# Side-chain changes in a minibinder for a Carboxydocella protein

The target was a predicted nicotinamide N-methyase from Carboxydocella, or possibly one domain of it.

Target sequence: MELELVSWQGKKRSFQLYRVRDLDTLLAQVETDEDIPFWAELWPAAEGLALWLEARPELVQGKRALELGCGLGLVGLVAAANGAEVVQTDFVPAALELAGRNARANGLEQLTWQLLDWRQHRKLGEFQLILGSDLFYEPGLHEDLLATLELNLAPSGHCLFSDPGREGAQAFVRLLEQRSWQIEKTKVEKIDIIQARRGDHENSYPGE

Starting binder sequence: MKKISVKVFELGGKVYAFFVSPSGKPITIQISEDFTEEELLEKMKEVSGEEIKKEDLLPIEYKSNYEPKN

Co-folded model of the target and the binder:
Amino acid sequence: MELELVSWQGKKRSFQLYRVRDLDTLLAQVETDEDIPFWAELWPAAEGLALWLEARPELVQGKRALELGCGLGLVGLVAAANGAEVVQTDFVPAALELAGRNARANGLEQLTWQLLDWRQHRKLGEFQLILGSDLFYEPGLHEDLLATLELNLAPSGHCLFSDPGREGAQAFVRLLEQRSWQIEKTKVEKIDIIQARRGDHENSYPGE
Amino acid sequence: MKKISVKVFELGGKVYAFFVSPSGKPITIQISEDFTEEELLEKMKEVSGEEIKKEDLLPIEYKSNYEPKN
């Protein structure tokens, strides 16, 4: 797999990212739609969440974070640069290998990598923070994603998601609301930032 | 007659279609971002070298963050 090194410019610093030089080579190897190499792209939702977190180091500093669907790893790199301890996960082993290379390229050492298929409903720990960009495009996985969040979110933890505002994300937000999760949404340039907290108390107070 | 599923997606700033041809060959082709269904069908026939008619296709499935043009 031939790689190229590019520079991603945040508001406060740049990050060096290896990415696949020629996606056409990966695309020639696709035999099923699960082989489509979405992990190999730097998506606008990942850039949006990265910029949002870079501006708000207090959200990640000193926290143990789980990153879902990390792809190239940009969001977790920014979280780690701002003081988080990050476990980066993806379904694709090649994505994790690349994310690890990108952490080393930036001299960041508070990251670890683990293969994670949401359908397996695995508990990796108790995380104060769960991060993810572009997670909601397969509605058939939404219940598995929710189960993964429930197993891994610390009692007082919260999730930070980003999405360009697609129907899949809207559906997942409705699923969370049906399960009494508290949702706050904001927008950065064209990307929704979705903050979600577990709300499984019988006497939750409005507006807290 | 088995219907063909066509999946359209964007990657690396380019638009692609993935399908399995009537003979079972998996094929990924690059298409223009403002493609028409007629243009897609013609390219599917050209690249596969197989006979494919419009009535053989299921509705196009748009994957990932691709937003189709009218």

All structures and binding effects described here were computed, and only experiments could confirm them.

## The binder's strands and C-terminal loop

Round 1 introduced p.Thr28Val/p.Ser64Asn, and the modelled interface improved. On the binder's third strand, Thr28 had rested against target Leu27, whereas the wholly nonpolar valine met target Val30. In the loop, Ser64 had only grazed target Arg166; the longer asparagine made a backbone hydrogen bond with it and lay against target Tyr137. Either change could have been responsible, and both were carried forward.

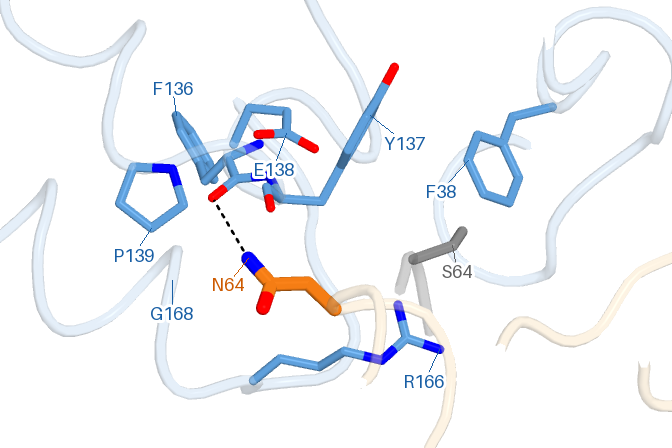
Binder change p.Ser64Asn near target Tyr137 and Arg166, with the old side chain gray, the new one orange and target residues blue. These views use one predicted model apiece and draw its polar contacts as dashes; some don't hold up in repeat predictions, and the text doesn't count them.

In round 2, p.Phe18Ala ranked worse than the best design so far. The second-strand phenylalanine had covered target Val30, Glu31, Thr32 and Asp33, while alanine held no lasting contact. A methyl group was probably too small to span this stretch. Binder Asn64 also lost its hydrogen bond to target Arg166.

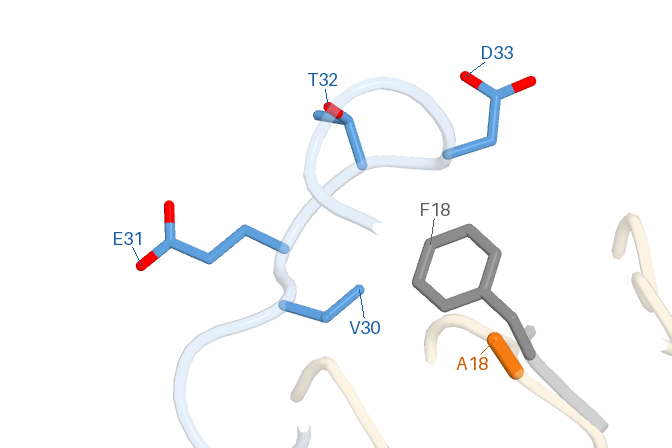
Binder change p.Phe18Ala beside target Val30, Glu31, Thr32 and Asp33.

With p.Val28Trp in round 3, the binder was predicted to bind far more weakly. Tryptophan left target Val30 for Leu27 and Ala28, hydrogen bonding to the Leu27 backbone. Elsewhere, binder Tyr16 gained a hydrogen bond to target Asp24, but binder Leu11 and Asn65 both lost target Trp43. The bulky ring may have shifted the binder, at a cost the new bonds could not repay.

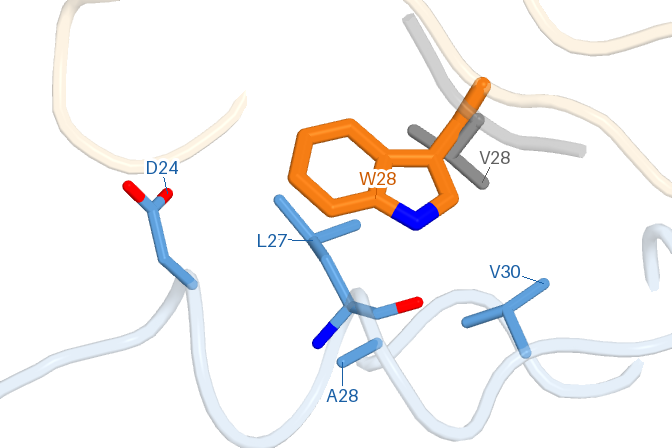
Binder change p.Val28Trp among target Leu27, Ala28 and Val30.

Round 4 combined p.Phe9Tyr/p.Val28Ile and ranked far worse. No reliable binding arrangement emerged, so the new contacts were unknown. First-strand Phe9 had sat against target Leu27, Ile36 and Phe38, a nonpolar patch that might accommodate a hydroxyl poorly. However, the extra carbon at binder position 28 could also have contributed.

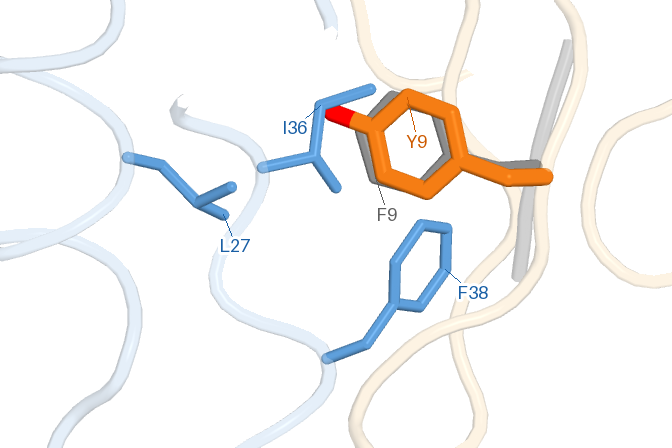
Binder change p.Phe9Tyr with target Leu27, Ile36 and Phe38.

Round 5's p.Lys7Glu left the ranking about the same and was not kept. The first-strand lysine had formed a salt bridge with target Asp33. Glutamate still touched that residue, but now placed two negative charges together. Tolerance of this reversal suggested that the bridge contributed little.

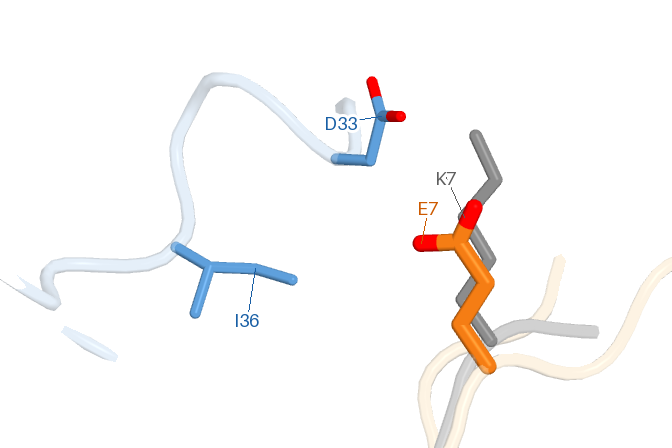
Binder change p.Lys7Glu near target Asp33 and Ile36.

The modelled interface deteriorated sharply with p.Leu11Asn in round 6, and the binder could no longer be placed with confidence. Leu11, also on the first strand, had nestled among target Leu23, Leu27, Pro37, Phe38, Glu41 and Trp43. Asparagine is similar in size, but its amide needs hydrogen-bond partners, which this largely hydrophobic site probably could not supply.

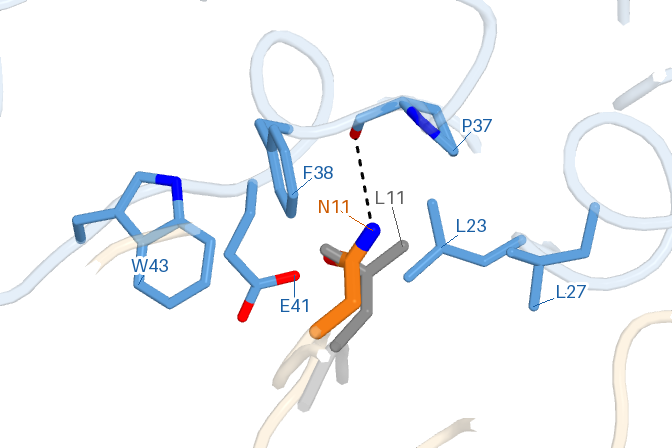
Binder change p.Leu11Asn amid target Leu23, Leu27, Pro37, Phe38, Glu41 and Trp43.

In round 7, p.Phe9Ser/p.Tyr16Phe was expected to hurt binding severely, and the docking was again uncertain. Serine removed the ring that had met target Leu27, Ile36 and Phe38. The second-strand change only removed a hydroxyl from Tyr16, which had leaned on target Leu27. Loss of the ring seemed the likelier cause, although neither change was tested alone.

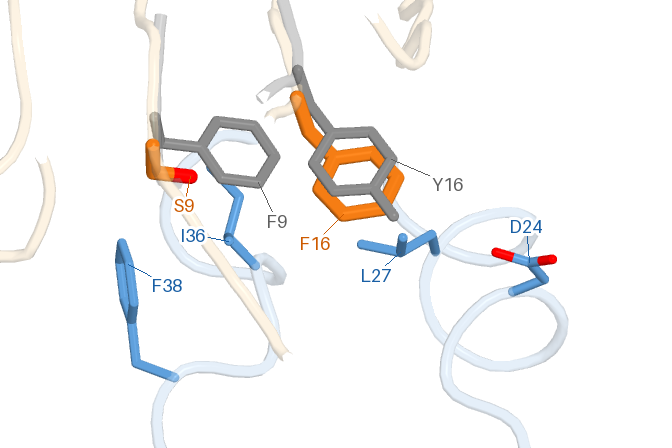
Binder changes p.Phe9Ser/p.Tyr16Phe with target Asp24, Leu27, Ile36 and Phe38.

Round 8 paired p.Phe18Trp/p.Asn64Lys, with little predicted effect. Trp18 retained target Glu31, Thr32 and Asp33 but lost Val30. Lys64 gave up the hydrogen bond to target Arg166, kept Tyr137, reached Phe38 and Trp43, and formed a salt bridge with Asp134. Both changes may have been tolerated, or one may have offset the other. Neither was retained.

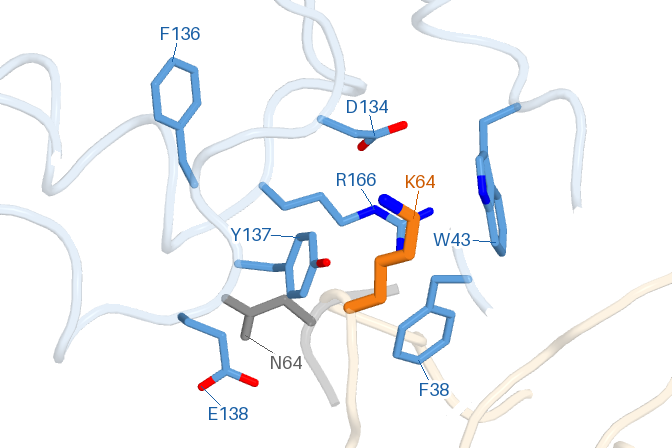
Binder change p.Asn64Lys near target Phe38, Trp43, Asp134, Tyr137 and Arg166.

The design carrying p.Val28Leu ranked worse in round 9. Leucine touched target Leu27 instead of Val30, while binder Asn64 lost its hydrogen bond to target Arg166 and binder Asn65 left target Trp43. Taken with the tryptophan result, this suggested that position 28 needed compactness as well as hydrophobicity.

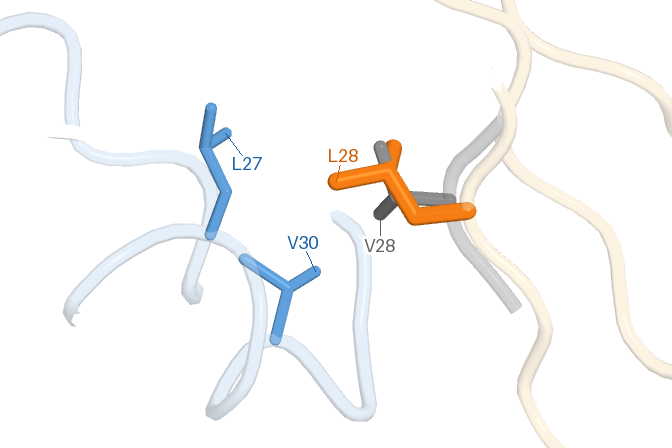
Binder change p.Val28Leu beside target Leu27 and Val30.

Round 10 tested p.Phe18Glu, and predicted binding became much weaker. Where the ring had lain along target residues 30 to 33, glutamate only brushed Val30, Thr32 and Asp33. The penalty exceeded that for alanine, plausibly because lost packing was compounded by a negative charge near target Glu31 and Asp33.

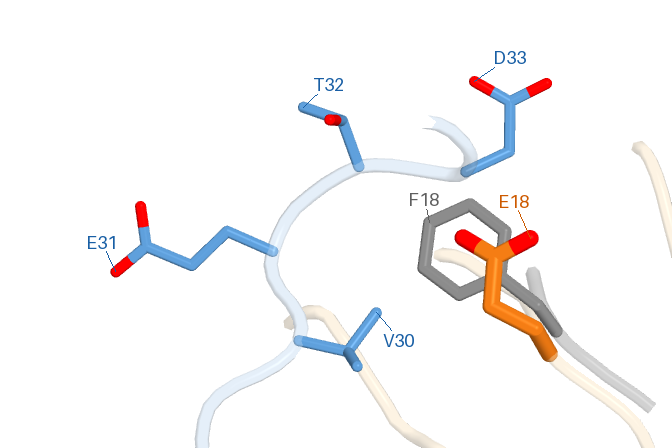
Binder change p.Phe18Glu facing target Val30, Glu31, Thr32 and Asp33.

## Around target Phe38 and its neighbours

In round 11, p.Lys63Arg/p.Asn65Asp ranked about level with the best design so far and was set aside. In the binder's loop, arginine preserved Lys63's salt bridges to target Asp33 and Glu138 and its contact with Phe38. Asp65 left target Trp43 and made a backbone hydrogen bond with Arg166, while binder Asn64 lost its own. It also approached the like-charged target Asp163, so gains and losses may have balanced.

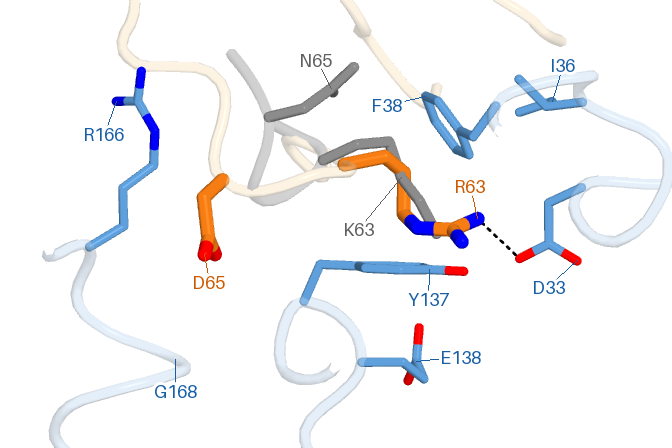
Binder changes p.Lys63Arg/p.Asn65Asp near target Asp33, Phe38, Glu138 and Arg166.

The modelled interface was essentially unchanged by p.Glu10Asp/p.Lys63Arg in round 12, and this pair was also dropped. Either acid at first-strand position 10 merely skimmed target Phe38 and Trp43. This time Arg63 touched target Phe38 without forming salt bridges, hinting that those charge pairs were dispensable.

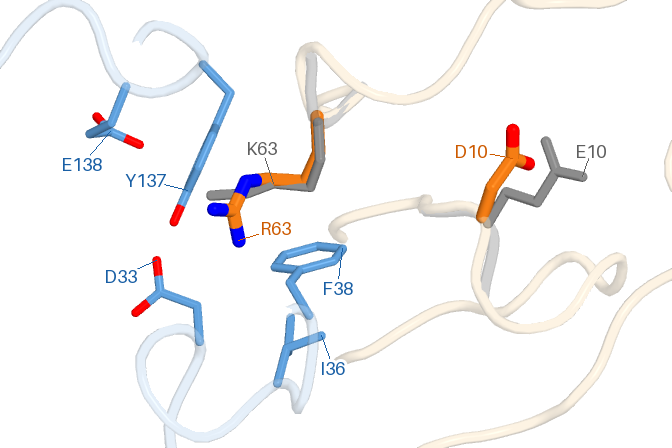
Binder changes p.Glu10Asp/p.Lys63Arg with target Asp33, Phe38 and Glu138.

Round 13 brought p.Phe9Met/p.Phe18Val, which ranked far worse and yielded no trustworthy model of the complex. One ring had faced target Leu27, Ile36 and Phe38, and the other target residues 30 to 33. Both replacements were hydrophobic, so flat shape or size probably mattered at one or both sites.

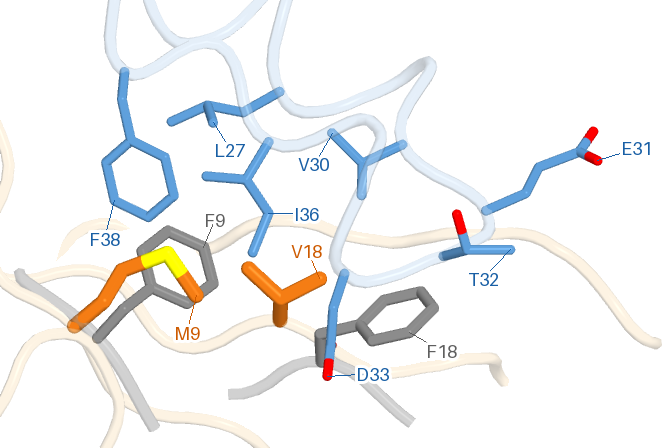
Binder changes p.Phe9Met/p.Phe18Val with target Leu27, Val30 to Asp33, Ile36 and Phe38.

With p.Lys63Met in round 14, the binder was predicted to bind more tightly. Methionine gave up the salt bridges to target Asp33 and Glu138, kept Phe38 and added Ile36, although binder Asn65 lost target Trp43. A flexible, uncharged chain apparently suited these nonpolar neighbours better than lysine did. This variant became the best design so far.

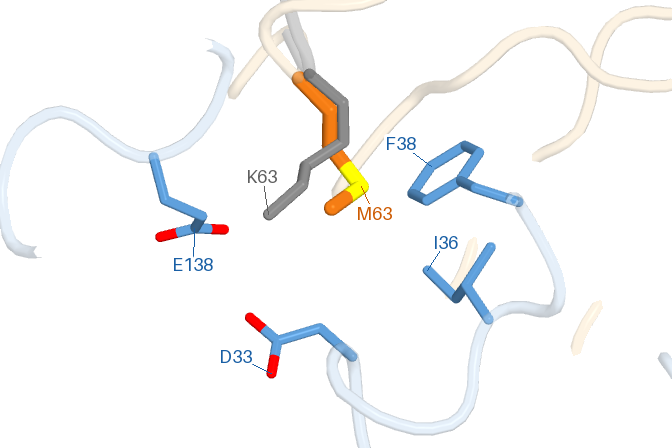
Binder change p.Lys63Met among target Asp33, Ile36, Phe38 and Glu138.

In round 15, p.Lys7Glu/p.Leu11Ala was expected to hurt binding greatly, leaving the binder's position unresolved. Reversing the charge beside target Asp33 had been neutral in round 5, before Met63 was present. Suspicion therefore fell on alanine, probably too short to fill Leu11's site among target Leu23, Leu27, Phe38 and Trp43.

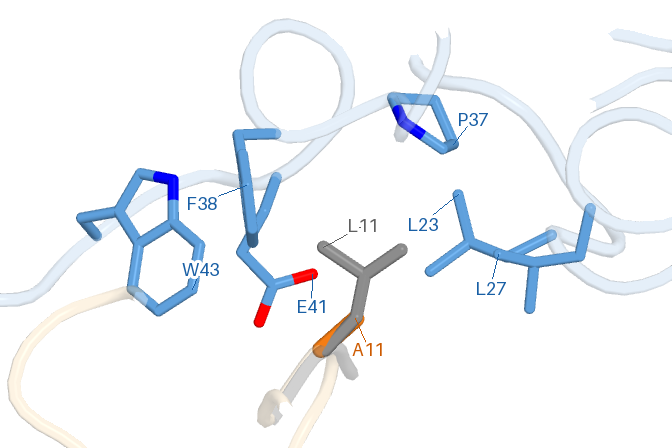
Binder change p.Leu11Ala, laid onto the earlier design's pose, with target Leu23, Leu27, Phe38 and Trp43.

The modelled interface deteriorated with p.Met63Asp in round 16. Aspartate kept target Phe38 but lost Ile36, while binder Leu11 lost target Leu27 and binder Asn65 moved from target Phe38 to Arg166. A short, acidic side chain seemed poorly matched to a nonpolar spot flanked by target Asp33 and Glu138.

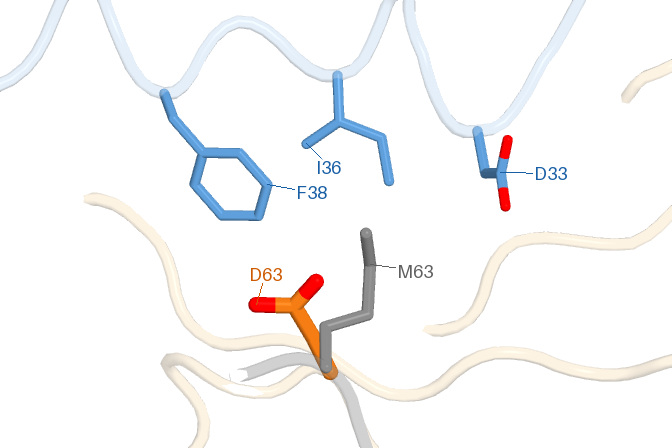
Binder change p.Met63Asp near target Asp33, Ile36 and Phe38.

Round 17 tried p.Met63Phe, which ranked worse than the best design so far. Phenylalanine retained methionine's contacts with target Ile36 and Phe38 and added Asp33, so the contacts did not explain the decline. The rigid ring may have fitted less comfortably than a flexible chain.

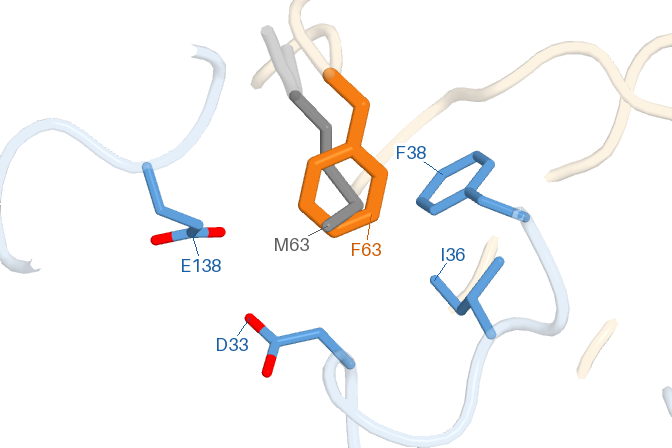
Binder change p.Met63Phe beside target Asp33, Ile36, Phe38 and Glu138.

## The interface as a whole

The best design overall came from round 14 and carried p.Thr28Val/p.Lys63Met/p.Ser64Asn. It ranked far better than the starting binder, and its interface was predicted with confidence.

Final binder sequence: MKKISVKVFELGGKVYAFFVSPSGKPIVIQISEDFTEEELLEKMKEVSGEEIKKEDLLPIEYMNNYEPKN

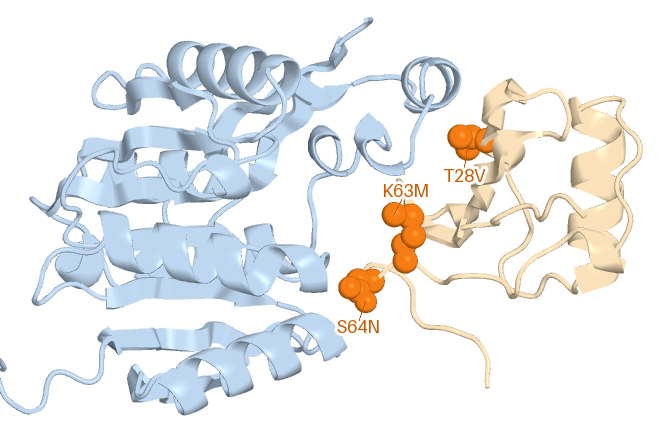
The final complex, with the target pale blue, the binder pale orange and the side chains that differ from the start shown as orange spheres.

The predictions favored close nonpolar packing around target Leu27, Ile36, Phe38 and Trp43. Binder Leu11 occupied the centre, where a polar replacement fared very poorly and a small one probably did too. Phenylalanine appeared preferable at binder position 9, although every alternative came with a second change. Binder position 18 called for a broad aromatic ring across target residues 30 to 33, with alanine and especially glutamate disfavored.

Around this core, the models favored compact valine at binder position 28, against target Leu27 and Val30, over leucine or tryptophan. At binder position 63, flexible methionine against target Ile36 and Phe38 outranked lysine, aspartate and phenylalanine. Binder Asn64 ended up hydrogen bonded to the backbone of target Tyr137, though its individual benefit was never established. Binder Gly12, Tyr16, Pro26 and Asn65 met target Glu41, Leu27, Glu31 and Phe38, respectively, but none was varied alone.

Salt bridges from binder positions 7 and 63 appeared expendable. The predictions instead favored preserving the leucine and aromatic anchors, keeping polar groups out of the core, and avoiding extra bulk at positions 28 and 63.